Side-chain requirements of a nanobody designed against a FeoA-like protein

The target was the ferrous iron transporter FeoA-like domain-containing protein from Bacillota.

Target sequence: MKLTDTNSGTQYLVEEIQLELATKRRLESLGMTEGSKIYVMRKKRNGAVIIKIRGTRFALGREIVSGIQVRERTEKRDLT

Starting nanobody, numbered sequentially along the chain: EVQLVESGGGVVQPGRSLRLSCAASGFTFSSYFMHWVRQAPGKGLEWIGNIFTGGSTEYNPSLKSLVTISRDDSTNTLYLQMNSLRAEDTAIYYCARSLIKSIENPLSALDSWGKGTLVTVSS

A model of the two together, with the target as the first chain:
């Protein structure tokens, strides 16, 4: 699912970053890599999303949010 | 080419107000968080605040009562209104942008900067 479609208050795993290479590298330098845990804290009406990675909070703009693929993280779903 | 050009700096007396402008070009202005940052002589960078599309702002808590950030997406212009200026507000003021924003460390995600405009508050 896209980060756009997530629920606030839930943890997700990053599957893929479908953005320009320079932007992708910047996100990776901040700790957003494939398989990384992210916590969706708040979704704003303007399309921005506040996430948490390893205790640090980031606000992501609409264009960034639309290019990030995530999956739900549950104990049952992470057995694979 | 991304360009951020600050203007409106100069010498101002204590207690006065000043409005700075930042003209932006070469990118989709409405897609970015826009920030003001300042650096006093001999000091480190101090984040002042930001604004996103739709007018949502955040401020450095120590400066929140003294500053107002606004943007005009029709003219690609960022503004900083500063009130009740003091000598400690003497600094180079920078316009900057980011696609993302670190809440705990607002400076860490800034990707383009202007050359700055000098504000001198002199009694």

All structures and outcomes described here were predicted by computer, and none was measured.

1. The swaps S31->K/F33->V, both in CDR1, weakened the modelled interaction, so the starting sequence remained the working design. Binder S31 had hydrogen-bonded to target E63, while F33 lay against target A59, L60 and G61. The variant could not be placed reliably on the target. Valine probably covered less of that surface than the ring had, but the effects of the two swaps could not be separated.

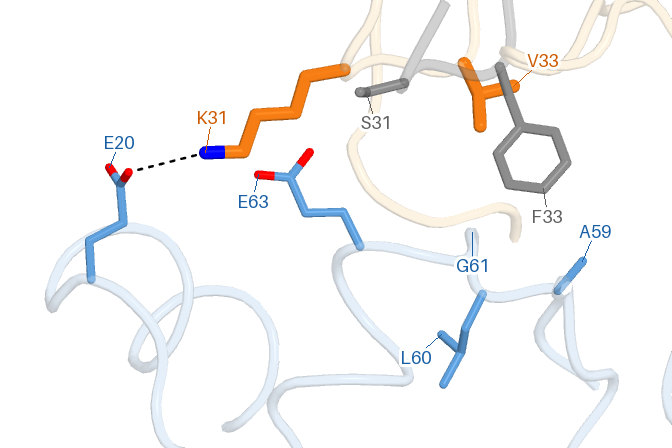
S31->K/F33->V, with old side chains in gray, new ones in orange, and target E20, A59, L60, G61 and E63 in blue. In every panel, a dashed line is a polar contact in that particular model; only those that persist from model to model count as bonds in the text.

2. With L110->F in CDR3, the modelled interaction stayed about the same. Neither leucine nor phenylalanine made a lasting contact with the target, so the larger ring apparently had little to act on. L110 was retained.

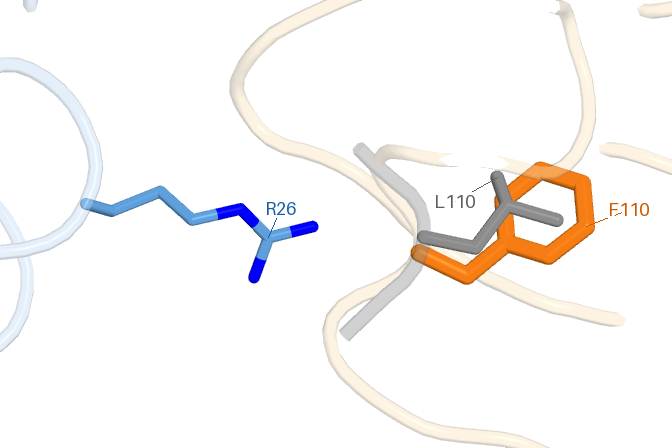
L110->F, shown with target R26.

3. The CDR3 swap S102->R made the modelled interaction stronger and entered the working design. Serine had touched only target F58, whereas arginine lay along both T56 and F58 of that strand. Binder I103 also gained contact with F58, although K101 stopped resting against target A59. No salt bridge appeared, suggesting that arginine helped through its long, partly hydrocarbon side chain.

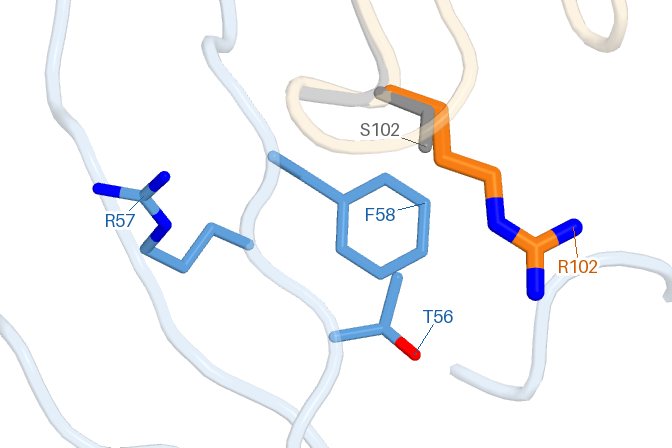
S102->R beside target T56, R57 and F58.

4. After T53->S in CDR2, the modelled interaction became weaker, and threonine was kept. The backbone of T53 had hydrogen-bonded to N46 in a target loop, but serine only grazed that residue. Binder K101 regained its packing against target A59. In this sequence context, removing the methyl group may have shifted the CDR2 backbone away from its partner.

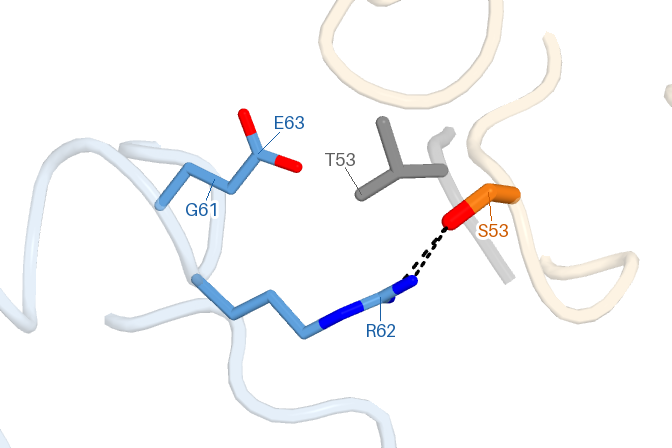
T53->S, shown with target G61, R62 and E63.

5. The CDR3 pair L99->H/I100->Y gave a weaker modelled interaction and was dropped. In the working design, L99 contacted target T23 and I64, and I100 sat among target L27, L30 and L60. No dependable binding arrangement emerged for the variant. A bulky, hydroxyl-bearing ring may have fitted that leucine cluster poorly, though histidine could equally have been responsible.

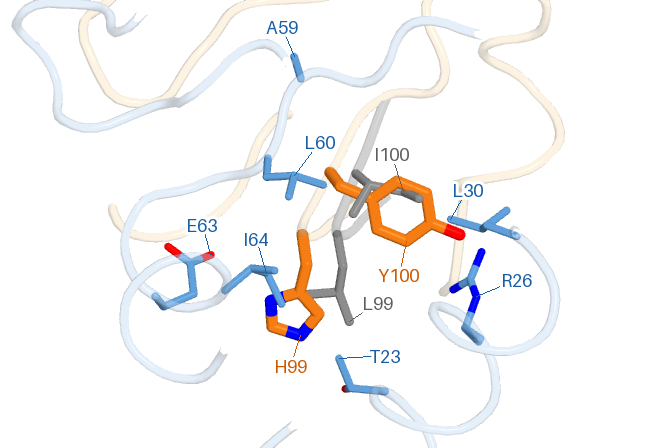
L99->H/I100->Y with target T23, R26, L30, A59, L60, E63 and I64.

6. The modelled interaction weakened with S31->G, so serine stayed. S31 only brushed target E63 in the working design, and glycine made no persistent contact. Binder F33 also lost contact with target G61, as did I103 with target F58. These wider losses suggested that a more flexible CDR1 had disturbed the seating of the nanobody.

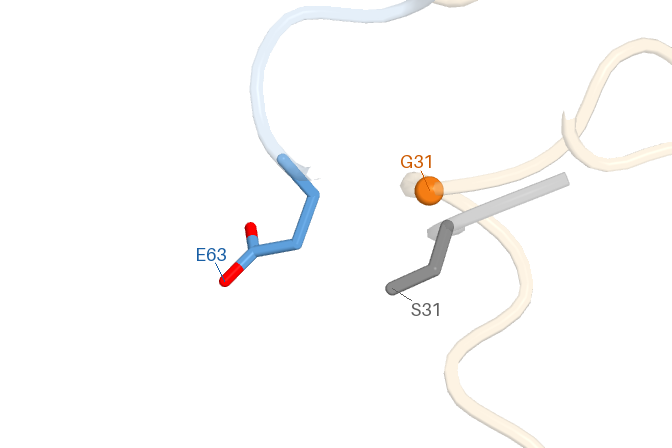
S31->G near target E63.

7. Combining E58->N in CDR2 with R102->Y in CDR3 made the modelled interaction much weaker, and neither swap was kept. Binder E58 had no stable target contact at this stage, whereas R102 lay across target T56 and F58. The variant's position on the target was uncertain. Replacing a flexible chain with a rigid ring at the interface was a plausible cause, but was not tested alone.

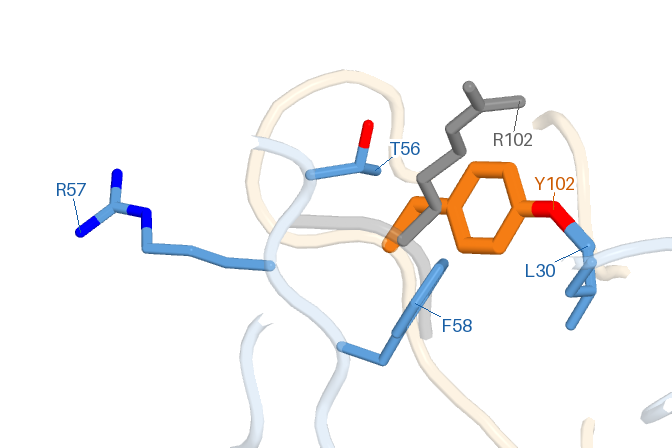
R102->Y with target L30, T56, R57 and F58.

8. T53->R left the modelled interaction weaker and was not adopted. Arginine preserved the backbone hydrogen bond to target N46 and added packing there, but brought its positive charge close to target R62. Binder F33 also lost contact with target L60 and G61. Repulsion and the loosened ring probably outweighed the gains, which included binder F52 meeting target A48 and K101 meeting target A59.

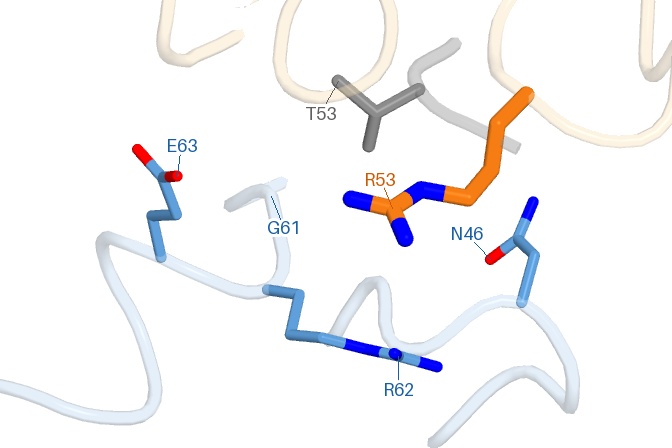
T53->R among target N46, G61, R62 and E63.

9. A much weaker modelled interaction followed L99->Y/I103->D, leaving the working design unchanged. L99 had touched target T23 and I64. I103 had formed a backbone-to-backbone hydrogen bond with target R57 while resting against R57 and F58. The variant had no reliable placement. Burying aspartate against this strand would be expected to cost hydration and hydrophobic contact, although tyrosine may also have contributed.

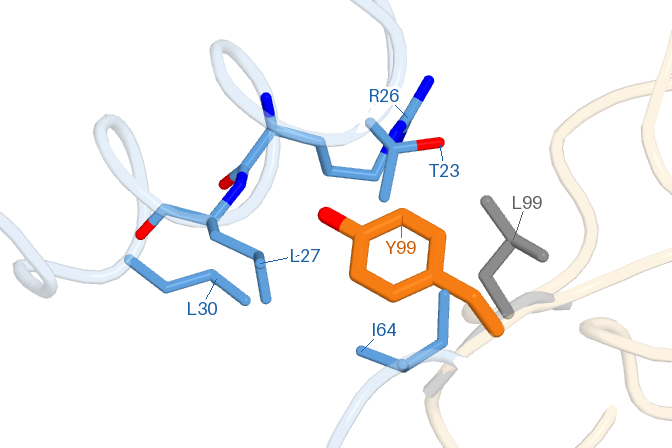
L99->Y with target T23, R26, L27, L30 and I64.

10. The single swap F33->S weakened the modelled interaction greatly and was rejected. Phenylalanine had covered target A59, L60 and G61, and with serine no well-defined complex was predicted. Alanine and glycine leave a shallow surface that a broad ring can lie against, and a small polar side chain presumably could not replace that coverage.

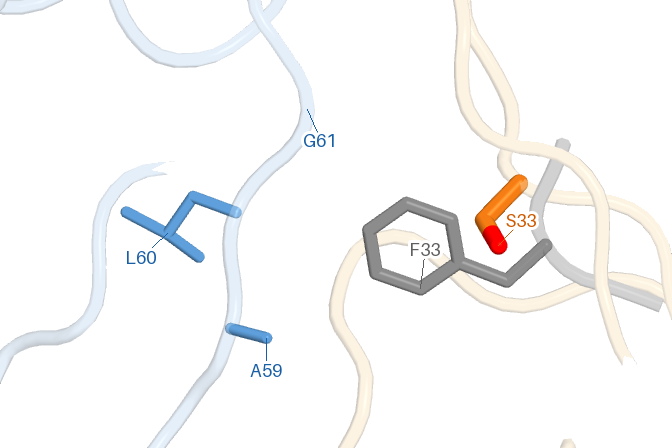
F33->S beside target A59, L60 and G61.

11. With L99->I/K101->Y, the modelled interaction grew stronger, and both swaps were carried forward. Isoleucine kept the contact with target I64 but not T23. Tyrosine preserved the main-chain hydrogen bond to target A59 and added packing against it. In CDR2, F52 reached target A48 and S56 hydrogen-bonded to target K44. Better coverage of the target's strands may have explained the gain, which belonged to the pair jointly.

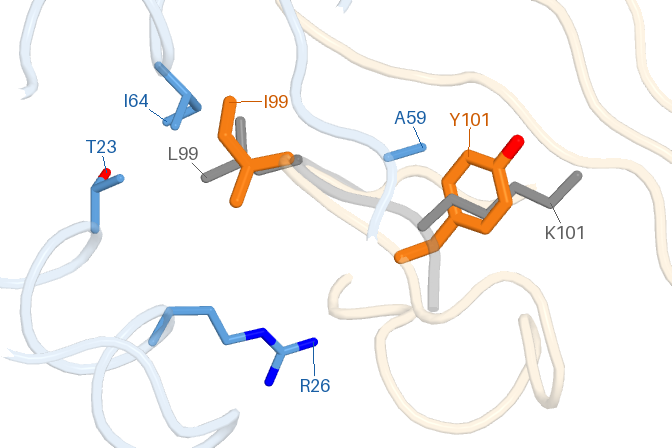
L99->I/K101->Y with target T23, R26, A59 and I64.

12. The variant S31->Y/F52->E had a weaker modelled interaction and was set aside. Tyrosine still touched target E63 but lacked serine's hydrogen bond. Glutamate exchanged the ring's packing against target N46, A48 and G61 for a salt bridge to K44 and a hydrogen bond to N46, while binder S56 lost its bond to K44. The new polar contacts apparently did not repay the combined losses.

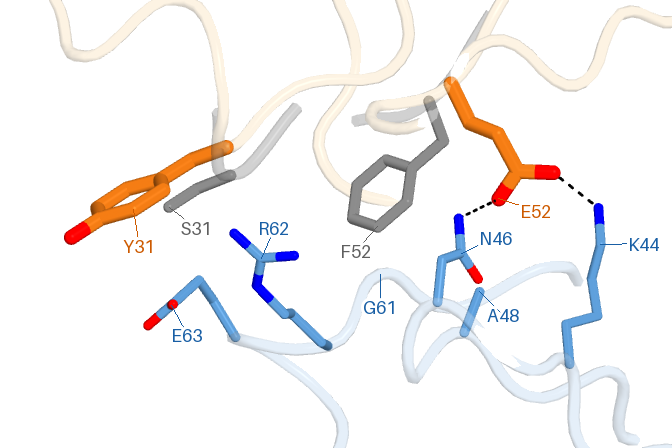
S31->Y/F52->E with target K44, N46, A48, G61, R62 and E63.

13. I103->Q/D111->W, both in CDR3, made the modelled interaction far weaker, and both were discarded. I103 had nestled against target I50, R57 and F58 while pairing with the R57 backbone, and D111 had touched target R26. No trustworthy arrangement was found for the variant. As in variant 9, a polar residue at 103 accompanied a large loss, but a second swap again obscured the cause.

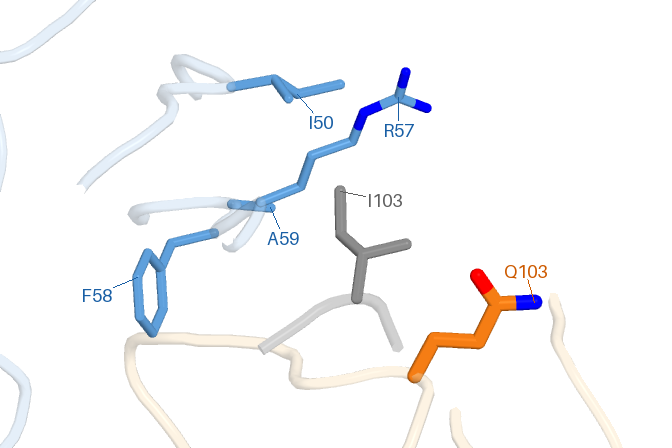
I103->Q with target I50, R57, F58 and A59.

14. T53->S, now made alongside I99 and Y101, strengthened the modelled interaction and joined the working design. Serine kept the backbone hydrogen bond to target N46 and added another through its side chain, while binder E58 gained a salt bridge to target R42. The same swap had loosened the N46 contact in variant 4. The intervening CDR3 swaps may have seated CDR2 differently, letting the hydroxyl reach its partner.

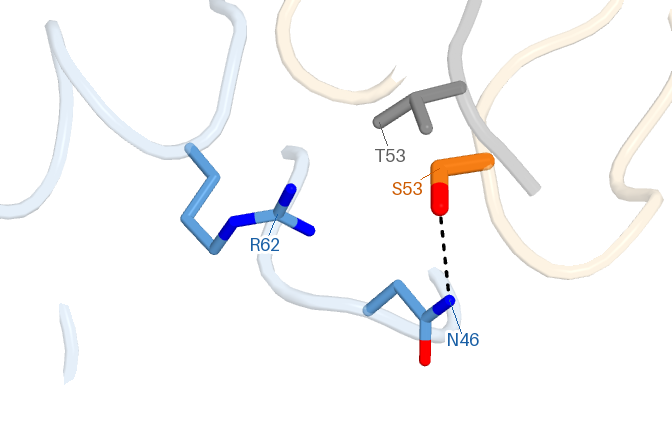
T53->S near target N46 and R62.

15. The modelled interaction was essentially unchanged by S31->N, and serine was retained. Asparagine gave up the hydrogen bond and packing with target E63 and bonded to neighbouring R62 instead. One polar contact on this helix seemed able to stand in for another.

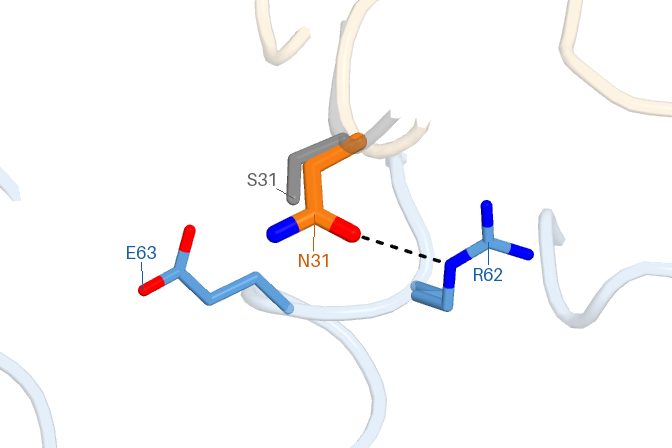
S31->N beside target R62 and E63.

16. S31->R produced a weaker modelled interaction and was not kept. Arginine stayed against target E63 and replaced serine's hydrogen bond with a salt bridge, so the contacts alone did not explain the loss. Together with the glycine and asparagine variants, the result suggested that a compact polar side chain suited this site better than a long, charged one.

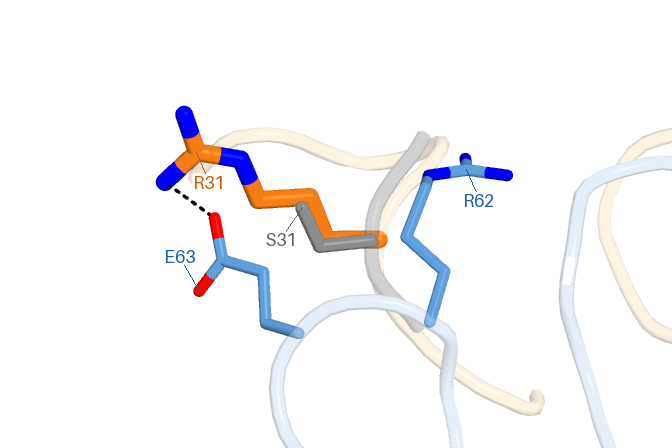
S31->R beside target R62 and E63.

17. After F52->W/I99->D, the modelled interaction became stronger, and the pair entered the working design. Tryptophan kept the contacts with target N46, A48, G61 and R62, extended to K44 and hydrogen-bonded to the R45 backbone, a bond that phenylalanine's ring cannot donate. Aspartate retained the main-chain bond to target G61 and the contact with I64, and formed a salt bridge with target R26. Binder S30 gained a hydrogen bond to R62. In exchange, binder A109 and D111 lost their bonds to R26, and S53 lost a hydrogen bond to N46. Either the broader ring or the new charge pairing could have driven the gain.

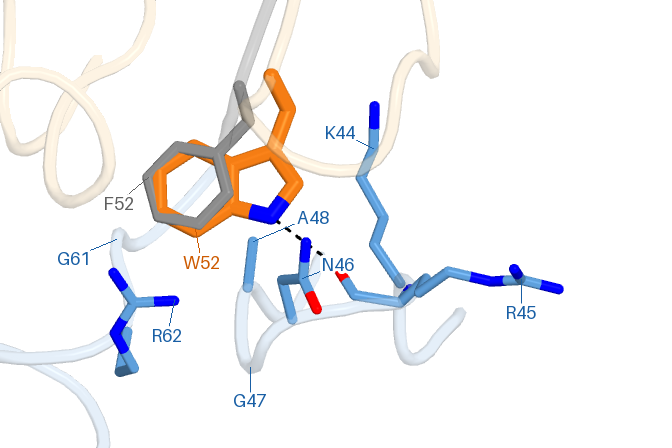
F52->W among target K44, R45, N46, G47, A48, G61 and R62.

18. The CDR1 pair S30->E/S31->N left the modelled interaction about level and was not adopted. S30 had hydrogen-bonded to target R62 through both backbone and side chain, whereas glutamate only skimmed target N46 and R62, forming no salt bridge. Asparagine again bonded to R62 in place of target E63, which may have offset the loss.

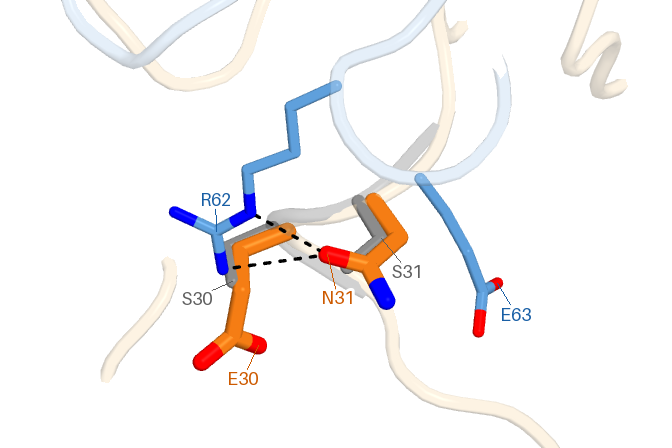
S30->E/S31->N with target R62 and E63.

The best design overall was variant 17, which differed from the start by F52->W/T53->S/L99->D/K101->Y/S102->R. Its modelled interaction was far stronger than that of the starting nanobody, and its interface was predicted with confidence.

Final sequence: EVQLVESGGGVVQPGRSLRLSCAASGFTFSSYFMHWVRQAPGKGLEWIGNIWSGGSTEYNPSLKSLVTISRDDSTNTLYLQMNSLRAEDTAIYYCARSDIYRIENPLSALDSWGKGTLVTVSS

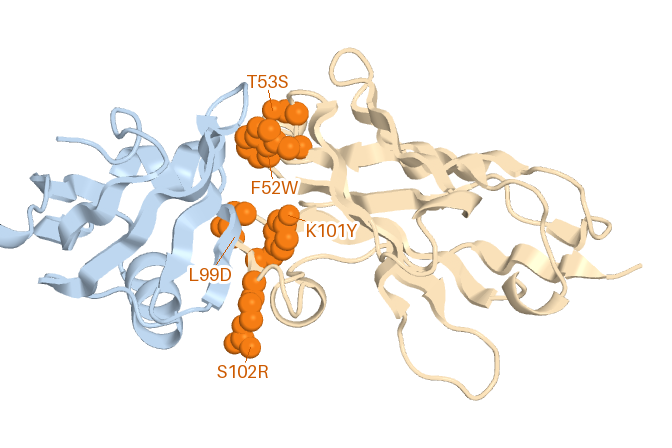
The final complex, with the target in pale blue, the binder in pale orange, and side chains that differ from the start as orange spheres.

Against this target, the predictions favored a CDR3 running along the stretch from target T56 to G61, held by backbone hydrogen bonds from binder positions 99, 101 and 103. Hydrophobic I100 met target L27, L30 and L60, and I103 met target I50, R57 and F58. Between them, Y101 covered target A59 and the long R102 spanned target T56 and F58. Acidic D99 and E104 flanked this segment, pairing with target R26 and R57, although position 99 also accommodated leucine and isoleucine.

Outside CDR3, the predictions favored aromatic rings at binder positions 33 and 52, with the clearest evidence for F33, and a compact hydrogen-bonding residue, serine or asparagine, at 31. Position 53 suited serine or threonine, depending on the rest of the sequence. The predictions disfavored serine at 33, glycine or arginine at 31, and arginine at 53, near target R62. Less certainly, because they were tried only in pairs, the swaps to avoid included tyrosine at 100 or 102, glutamate at 52, and polar or charged residues at 103.